# Reading a nanobody interface, swap by swap

The target is a YlbF family regulator from unclassified Spirochaetota, possibly a single domain of it: MEKYEFIVEKARELARMIENNEITVRYRESVEKMKHDAVAQRLLAELVRIGGELNNISGTDAEMTTGKAELEMLKNEFDNNIIVKDHILAQKEYLDMIKMVQERIKNPEM

The starting binder is a nanobody of 113 residues: DVQLVESGGGLVQPGGSLRLSCAASESISKYYFLAWYRQGPGEQRELVAVISLTGNTQYADSVKGRFTISRDNAKNMVYLLMSNLRPEDTAVYYCNRLGDGPWGQGTQVTVSS

Folding the sequences together gives this model.
Amino acid sequence: MEKYEFIVEKARELARMIENNEITVRYRESVEKMKHDAVAQRLLAELVRIGGELNNISGTDAEMTTGKAELEMLKNEFDNNIIVKDHILAQKEYLDMIKMVQERIKNPEM
Amino acid sequence: DVQLVESGGGLVQPGGSLRLSCAASESISKYYFLAWYRQGPGEQRELVAVISLTGNTQYADSVKGRFTISRDNAKNMVYLLMSNLRPEDTAVYYCNRLGDGPWGQGTQVTVSS
Repeated sequence: MEKYEFIVEKARELARMIENNEITVRYRESVEKMKHDAVAQRLLAELVRIGGELNNISGTDAEMTTGKAELEMLKNEFDNNIIVKDHILAQKEYLDMIKMVQERIKNPEM
Repeated sequence: DVQLVESGGGLVQPGGSLRLSCAASESISKYYFLAWYRQGPGEQRELVAVISLTGNTQYADSVKGRFTISRDNAKNMVYLLMSNLRPEDTAVYYCNRLGDGPWGQGTQVTVSS
């Protein structure tokens, strides 16, 4: 019980450090901005949808026309939407931090 | 799911103009990209024009300068204004969100001398 409670308390300390980290705060703020911007929400949904559809489509002239035009339109819209750009960057940085923490817990000699 | 109904097709002489309409059963503002496609006899369906929620457009090379896509979110309409029509523009024209089905019945455009 004592050693178990000590480990749990260290886990709570880690969770608080993650929660208060500027990377976590930036990610949460980006989520709030996304929630209040319908254009940004729709663009993010298209990034997910188009990536999935391109993976499902075999190479053909019709597929190439659709996929290339979709990617060009999507890239242009992405380059001009700061809310979506900031969200994707903040999410990646947050997920990278979480992955590193998980790997260090699994392999403490890193 | 949105139902899209195409109309405005017909028989037109080369060099003529035609405006296609696409009526949606629900708000089109929920779709970021809307597009017109066409399928000629014995051919694969091809993308003709795309319009984004922010109003940016892109066209197939074969129709650049002749066709104009627009969207009217208040009326739930998508339009394709076709000018300087050529026999090779003969096709069934379809309206849909970019890169997805299901397809409506389309509207036939025939350009014939």

The site is a helical surface spanning target residues V39 to E77, with both charged and nonpolar side chains. Every structure and outcome here is computed, not measured.

Numbering is sequential along each chain, not by an antibody scheme. Swaps are always in the binder. Each mutant is made from the best design so far, called the reference, and judged against it.

## The three binding loops

Problem 1. The starting binder has no reliably modelled position on the target, so its contacts are unknown. If Y32G/F33V/G99Q, in CDR1 and CDR3, were built, would it be expected to bind better?

Solution. Probably not; it would fall short. Its position is also uncertain, so contacts cannot explain why.

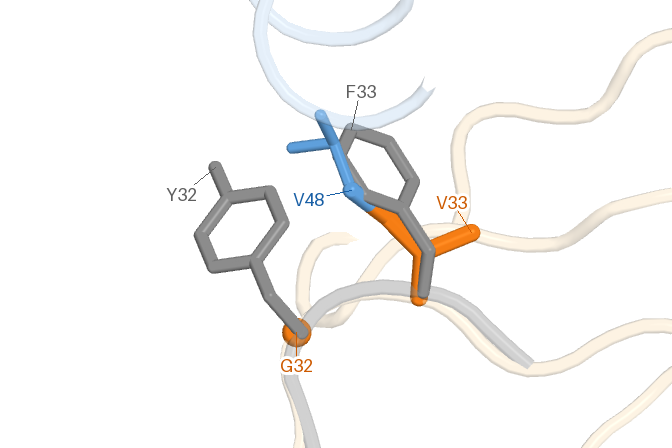
F33V and Y32G near target V48, with the old binder overlaid on the new pose, old side chains gray, new ones orange and target residues blue. In every panel, a dashed line is a polar contact in that particular model; the text counts only contacts that most of the models share.

Problem 2. How does K30S/G99F, at CDR1 and CDR3 positions with no known partners, change predicted binding?

Solution. It erodes predicted binding. Removing a charge and adding a ring yields no dependable pose to interpret.

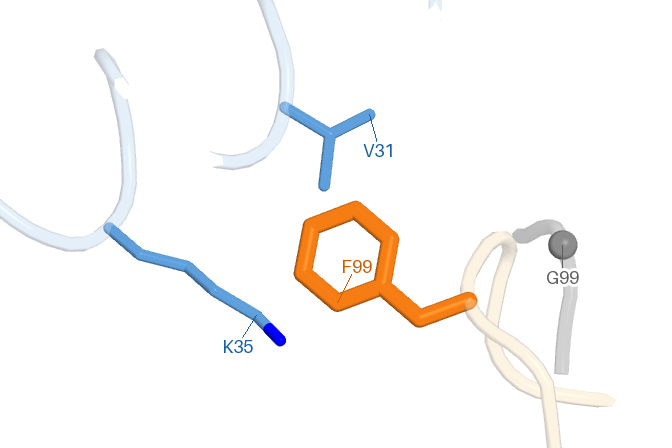
G99F near target V31 and K35, with the old binder overlaid on the new pose.

Problem 3. S29Y/L53G enlarges a CDR1 residue and strips a CDR2 side chain, neither with known contacts. Is it a predicted upgrade?

Solution. No, a predicted downgrade. The binder's placement stays unresolved, as does the cause.

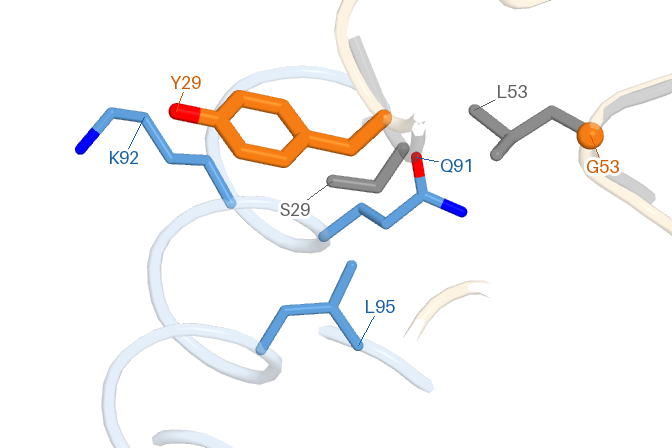
S29Y and L53G near target Q91, K92 and L95, with the old binder overlaid on the new pose.

Problem 4. K30N/Q58L/D100S changes one residue in each loop, again with no known partners. Does it leave predicted binding intact?

Solution. Yes, and it improves it, making this mutant the reference. A credible pose appears: L58 rests on target A69 and M73, N30 grazes target R42, and S100 grazes target E53. Leucine suits that nonpolar patch, and the old charges may have been repelled by those two neighbours. No swap can be credited alone.

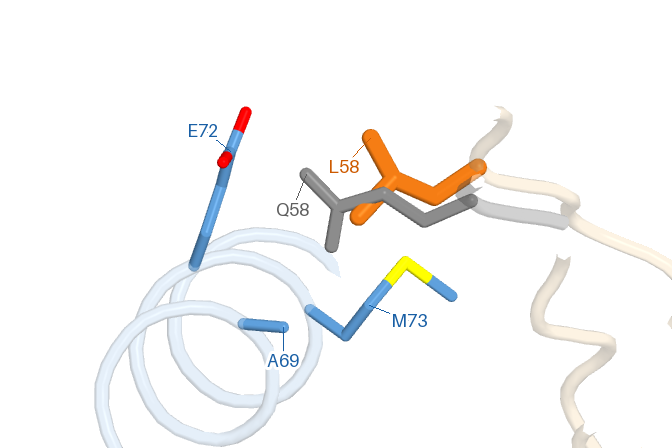
Q58L beside target A69, E72 and M73.

## CDR2 and the neighbouring loops

Problem 5. In CDR2, T54 hydrogen-bonds to target E77 and L58 covers target A69 and M73. Does T54H/L58H make a weaker predicted binder?

Solution. Yes, far weaker, with no reliable pose. Histidine may be too bulky at 54, too polar at 58, or both.

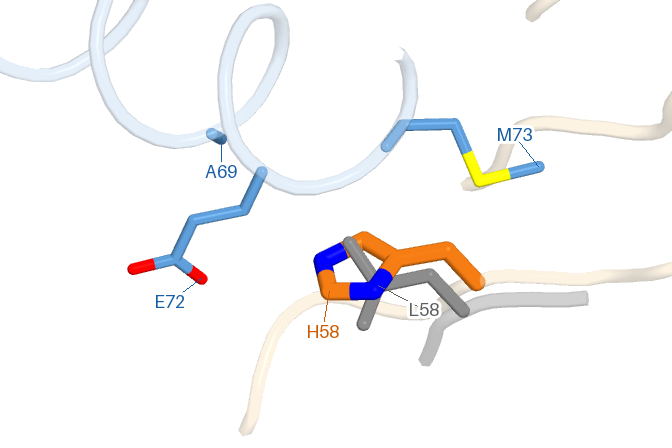
L58H beside target A69, E72 and M73.

Problem 6. N30 brushes target R42, G99 brushes target E53, T66 and E70, and S100 brushes target E53. What is the predicted outcome of N30G/G99L/S100A?

Solution. Essentially unchanged binding, so the reference stays. L99 lies against target I50 and E70, and its backbone hydrogen-bonds to target R49. Binder R97 gains a salt bridge to target E46, while G30 and A100 make only glancing contact. Extra contacts need not bring a predicted gain.

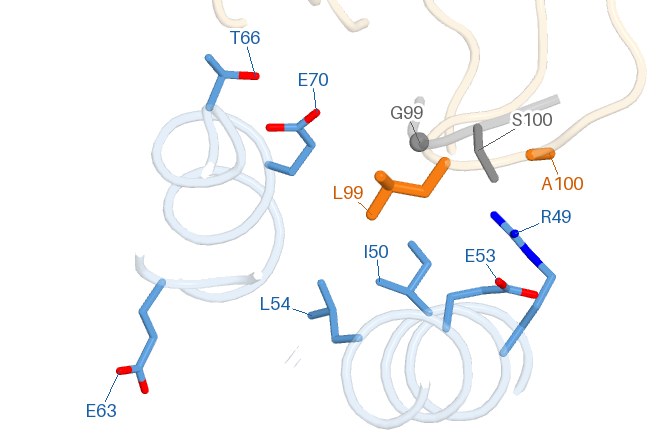
G99L and S100A among target R49, I50, E53 and E70.

Problem 7. F33 nestles among target E46, I50, M73, L74 and E77, and L58 covers target A69 and M73. Would F33Y/L58E be expected to beat the reference?

Solution. Probably not; it would fall far short, and the pose becomes uncertain. Both swaps put polar groups against largely nonpolar surfaces, where shedding water is likely to be costly.

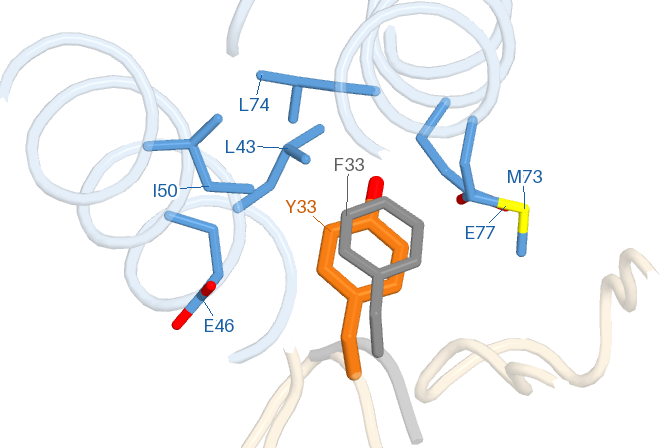
F33Y among target L43, E46, I50, M73, L74 and E77.

Problem 8. In CDR2, S52 sits against target E77 and hydrogen-bonds to it, while T57 skims target M73. How does S52R/T57I change predicted binding?

Solution. It erodes it severely, leaving no trustworthy pose. Arginine complements glutamate in charge, but may not fit where serine does. T57I could also contribute.

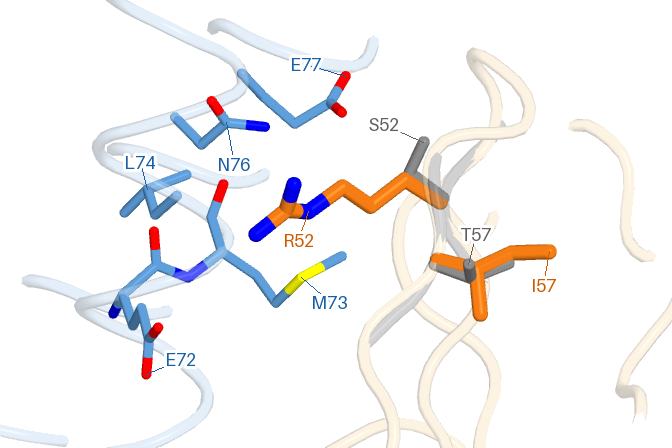
S52R and T57I near target M73 and E77, with the mutant overlaid on the earlier pose.

## The surface around target R42 and E77

Problem 9. Y32 leans on target R42, L43, E46 and E77, and hydrogen-bonds to E77. G99 skims target E53, T66 and E70. Is Y32F/G99R a predicted upgrade?

Solution. No, a predicted downgrade. F32 keeps the packing but loses the hydrogen bond, and binder F33 loses contact with target E46. R99 forms salt bridges with target E53 and E70 but approaches the like-charged R49. The missing hydroxyl or that repulsion may outweigh the new bridges.

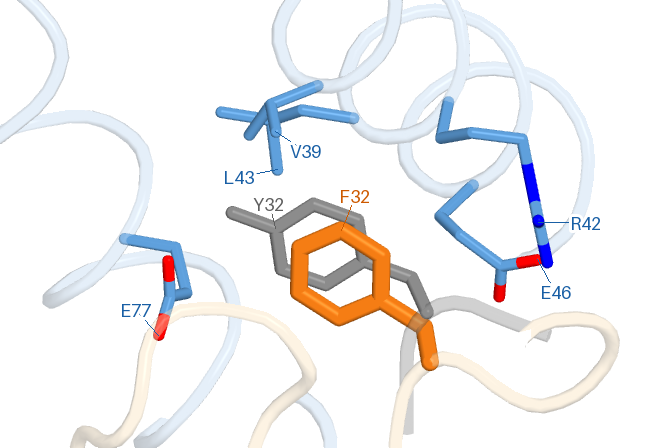
Y32F beside target R42, L43, E46 and E77.

Problem 10. T54 hydrogen-bonds to target E77, while R97 in CDR3 has no steady partner. Does T54Y/R97E leave predicted binding intact?

Solution. No, it impairs it greatly, and no clear pose remains. Tyrosine may crowd the space around target E77, and glutamate at 97 could repel target E46.

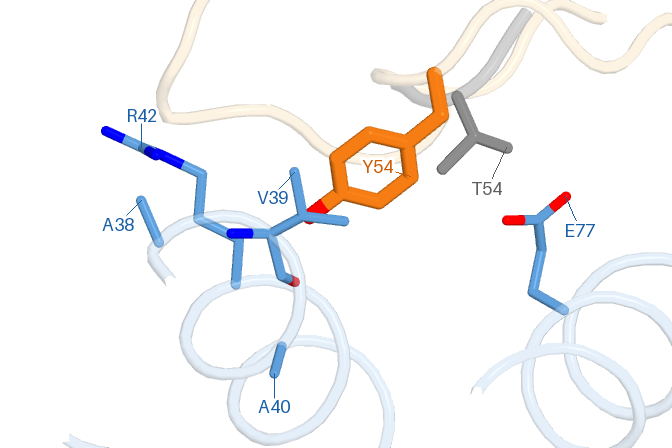
T54Y near target V39, R42 and E77, with the mutant overlaid on the earlier pose.

Problem 11. Y32 still hydrogen-bonds to target E77, and G99 still skims target E53, T66 and E70. Does Y32F/G99A make a weaker predicted binder?

Solution. No, predicted binding is about unchanged, and the reference stays. F32 loses that bond and its contact with target E46. However, the A99 backbone bonds to target R49, and binder R97 pairs with target E46. These gains may offset the losses, so the hydroxyl appears dispensable here.

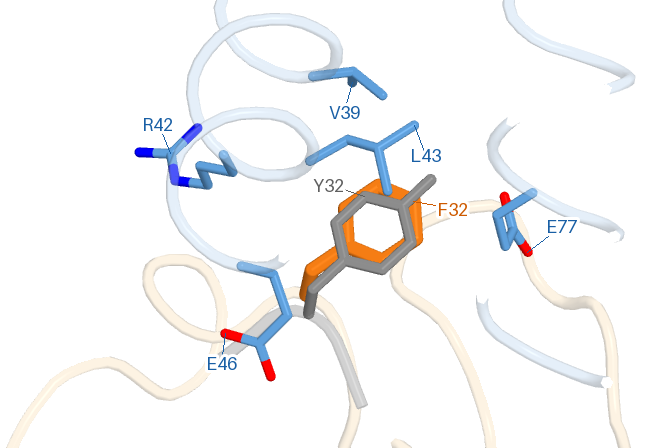
Y32F with target V39, R42, L43, E46 and E77.

Problem 12. In CDR1, the S29 backbone hydrogen-bonds to target R42, which N30 just reaches. What is the predicted outcome of S29I/N30F?

Solution. Badly impaired binding, with no dependable pose. Two larger, greasy side chains may distort the loop beside this charged residue.

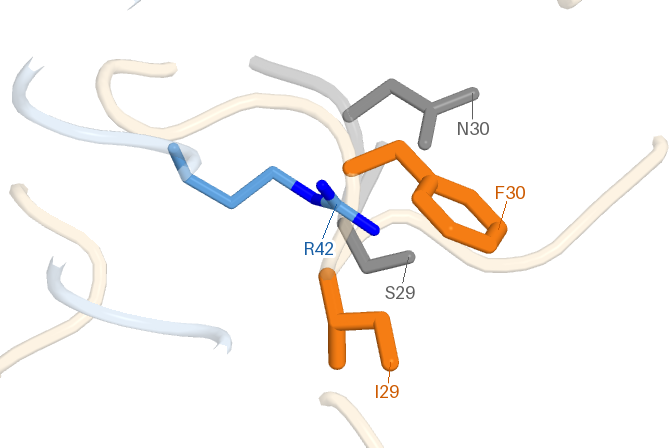
S29I and N30F near target R42.

Problem 13. Y32 spans target R42, L43, E46 and E77, and T57 skims target M73. Would Y32T/T57I be expected to outdo the reference?

Solution. Probably not; it would fall well short, and its placement is unreliable. Both F32 mutants keep a pose, which suggests the ring matters more than the hydroxyl, although T57I clouds the comparison.

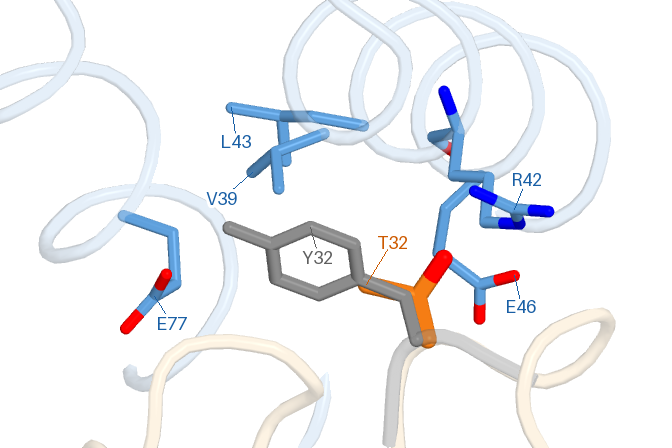
Y32T near target R42, L43, E46 and E77, with the mutant overlaid on the earlier pose.

## CDR3 and the surrounding contacts

Problem 14. Y31 in CDR1 has no steady partner, and G99 lightly touches target E53, T66 and E70. How does Y31L/G99R change predicted binding?

Solution. It boosts predicted binding, and this mutant becomes the reference. R99 forms salt bridges with target E53 and E70, lies along target L54, and bonds through its backbone to target R49. Binder R97 pairs with target E46. Unlike in mutant 9, Y32 is retained and R99 avoids a close charge clash with R49. Arginine plausibly suits this acidic patch, though L31, still without contacts, may help indirectly.

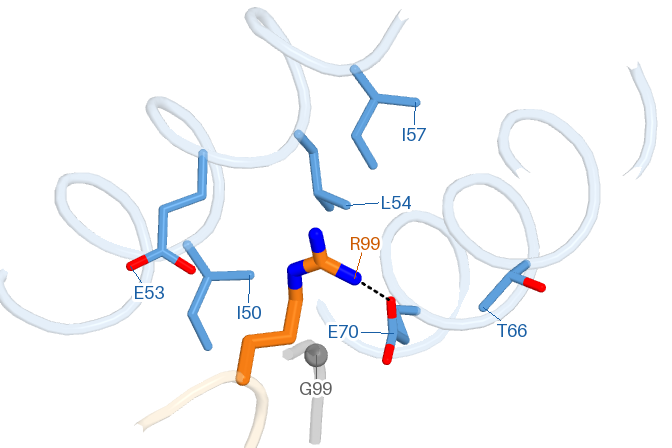
G99R among target I50, E53, L54 and E70.

Problem 15. R99 bridges to target E53 and E70, and S100 brushes target R49. Is R99G/S100D a predicted upgrade?

Solution. No, a steep predicted downgrade, with no credible pose. The loop loses a positive charge and gains a negative one near target glutamates. Mutant 4 holds a pose with G99, which casts suspicion on D100.

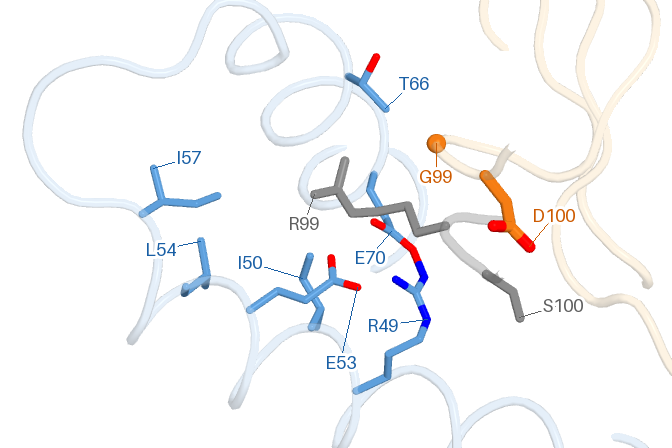
R99G and S100D near target R49, E53 and E70.

Problem 16. T54 and N56 both hydrogen-bond to target E77, and S100 brushes target R49. Does T54R/N56W/S100K leave predicted binding intact?

Solution. No, it impairs it heavily, and the pose is in doubt. Bulky residues probably disrupt the close bonding around target E77, while K100 may repel target R49.

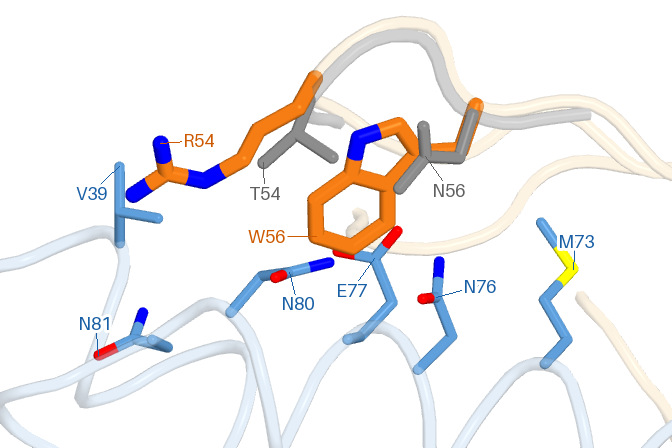
T54R and N56W near target V39, N76 and E77, with the mutant overlaid on the earlier pose.

Problem 17. Neither I28 in CDR1 nor G101 in CDR3 steadily touches the target. Does I28L/G101T make a weaker predicted binder?

Solution. No, a stronger one by prediction, and it becomes the reference. Neither new residue makes steady contact. Elsewhere, binder framework L47 meets target T66, and binder L58 gains contact with target E70 as binder L98 loses it. The loops may settle differently, but the contacts offer no direct explanation.

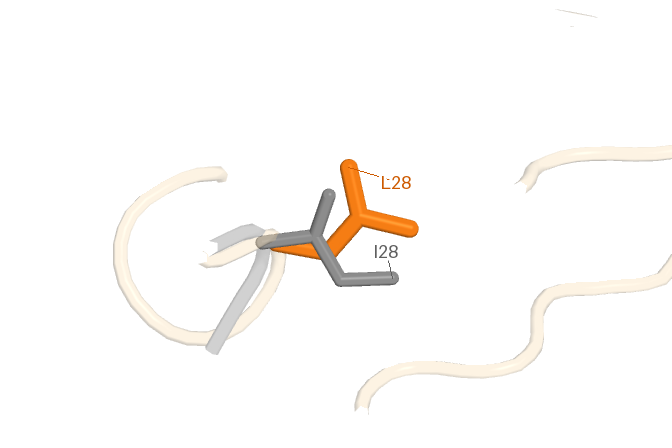
I28L, with no target residue close enough to draw.

Problem 18. N30 now hydrogen-bonds to target R42, T57 skims target M73, and R99 lies along target L54 and pairs with E70. What is the predicted outcome of N30G/T57I/R99K?

Solution. Impaired binding. K99 keeps the salt bridge and the backbone bond to target R49, but trades target L54 for I50. G30 loses its hydrogen bond, and the contacts gained by binder L47 and L58 in mutant 17 vanish. These losses may add up. I57 still skims target M73, so T57I need not abolish the pose.

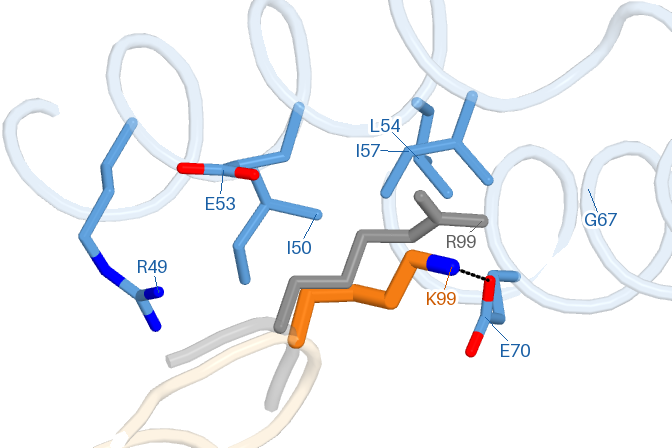
R99K among target R49, I50, L54 and E70.

Problem 19. I51 in CDR2 grazes target M73, and R97 pairs with target E46 while lying near R49. Would I51L/R97Q be expected to beat the reference?

Solution. Probably not; it would fall far short. L51 still grazes target M73, but Q97 hydrogen-bonds to target R42 instead of pairing with E46. Despite new contacts elsewhere, binder N30 and Y32 lose their hold on target R42, and binder F33 on target E46. The lost charge is a likely cause, though I51L is not tested alone.

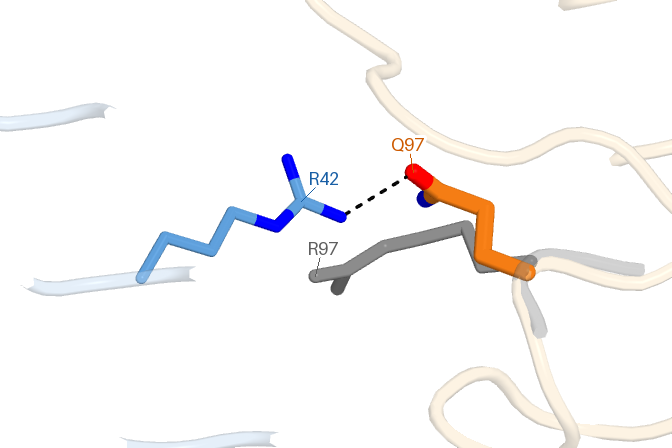
R97Q near target R42, with the old binder overlaid on the new pose.

## The whole interface

The best design is mutant 17, which carries I28L/K30N/Y31L/Q58L/G99R/D100S/G101T. It has a confidently modelled interface and is predicted to bind far better than the start.

Its sequence is: DVQLVESGGGLVQPGGSLRLSCAASESLSNLYFLAWYRQGPGEQRELVAVISLTGNTLYADSVKGRFTISRDNAKNMVYLLMSNLRPEDTAVYYCNRLRSTPWGQGTQVTVSS

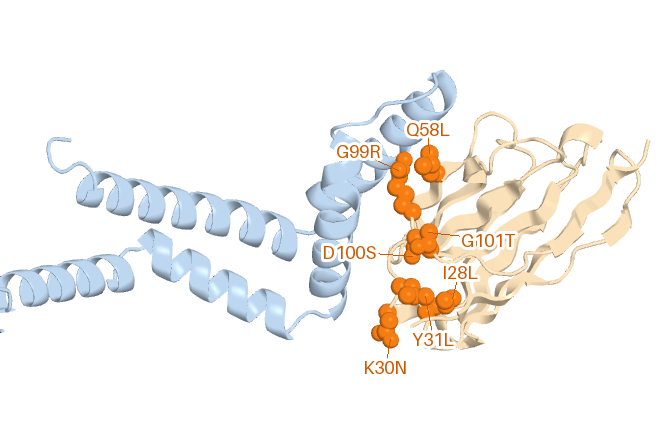
The final complex, with the target pale blue, the binder pale orange and side chains that differ from the start as orange spheres.

The predictions favor an aromatic centre, with binder Y32 against target R42, L43 and E77, and F33 against target L43, M73 and L74. Nonpolar binder V50 and L58 cover target M73, L53 meets target V39, and L98 meets target I50.

Around that centre, they favor small polar residues: binder S52, T54 and N56 bond to target E77, while N30 and the S29 backbone bond to target R42. In CDR3, they favor arginines at 97 and 99, paired with target E46 and E70, with the backbone of 98 and 99 bonding to target R49.

Since every mutant combines swaps, the cautions are inferences. The predictions disfavor bulk at binder 29, 30, 52, 54 and 56, loss of the ring at 32, added polarity at 33 or 58, loss of the positive charge at 97, and a charged residue at 100.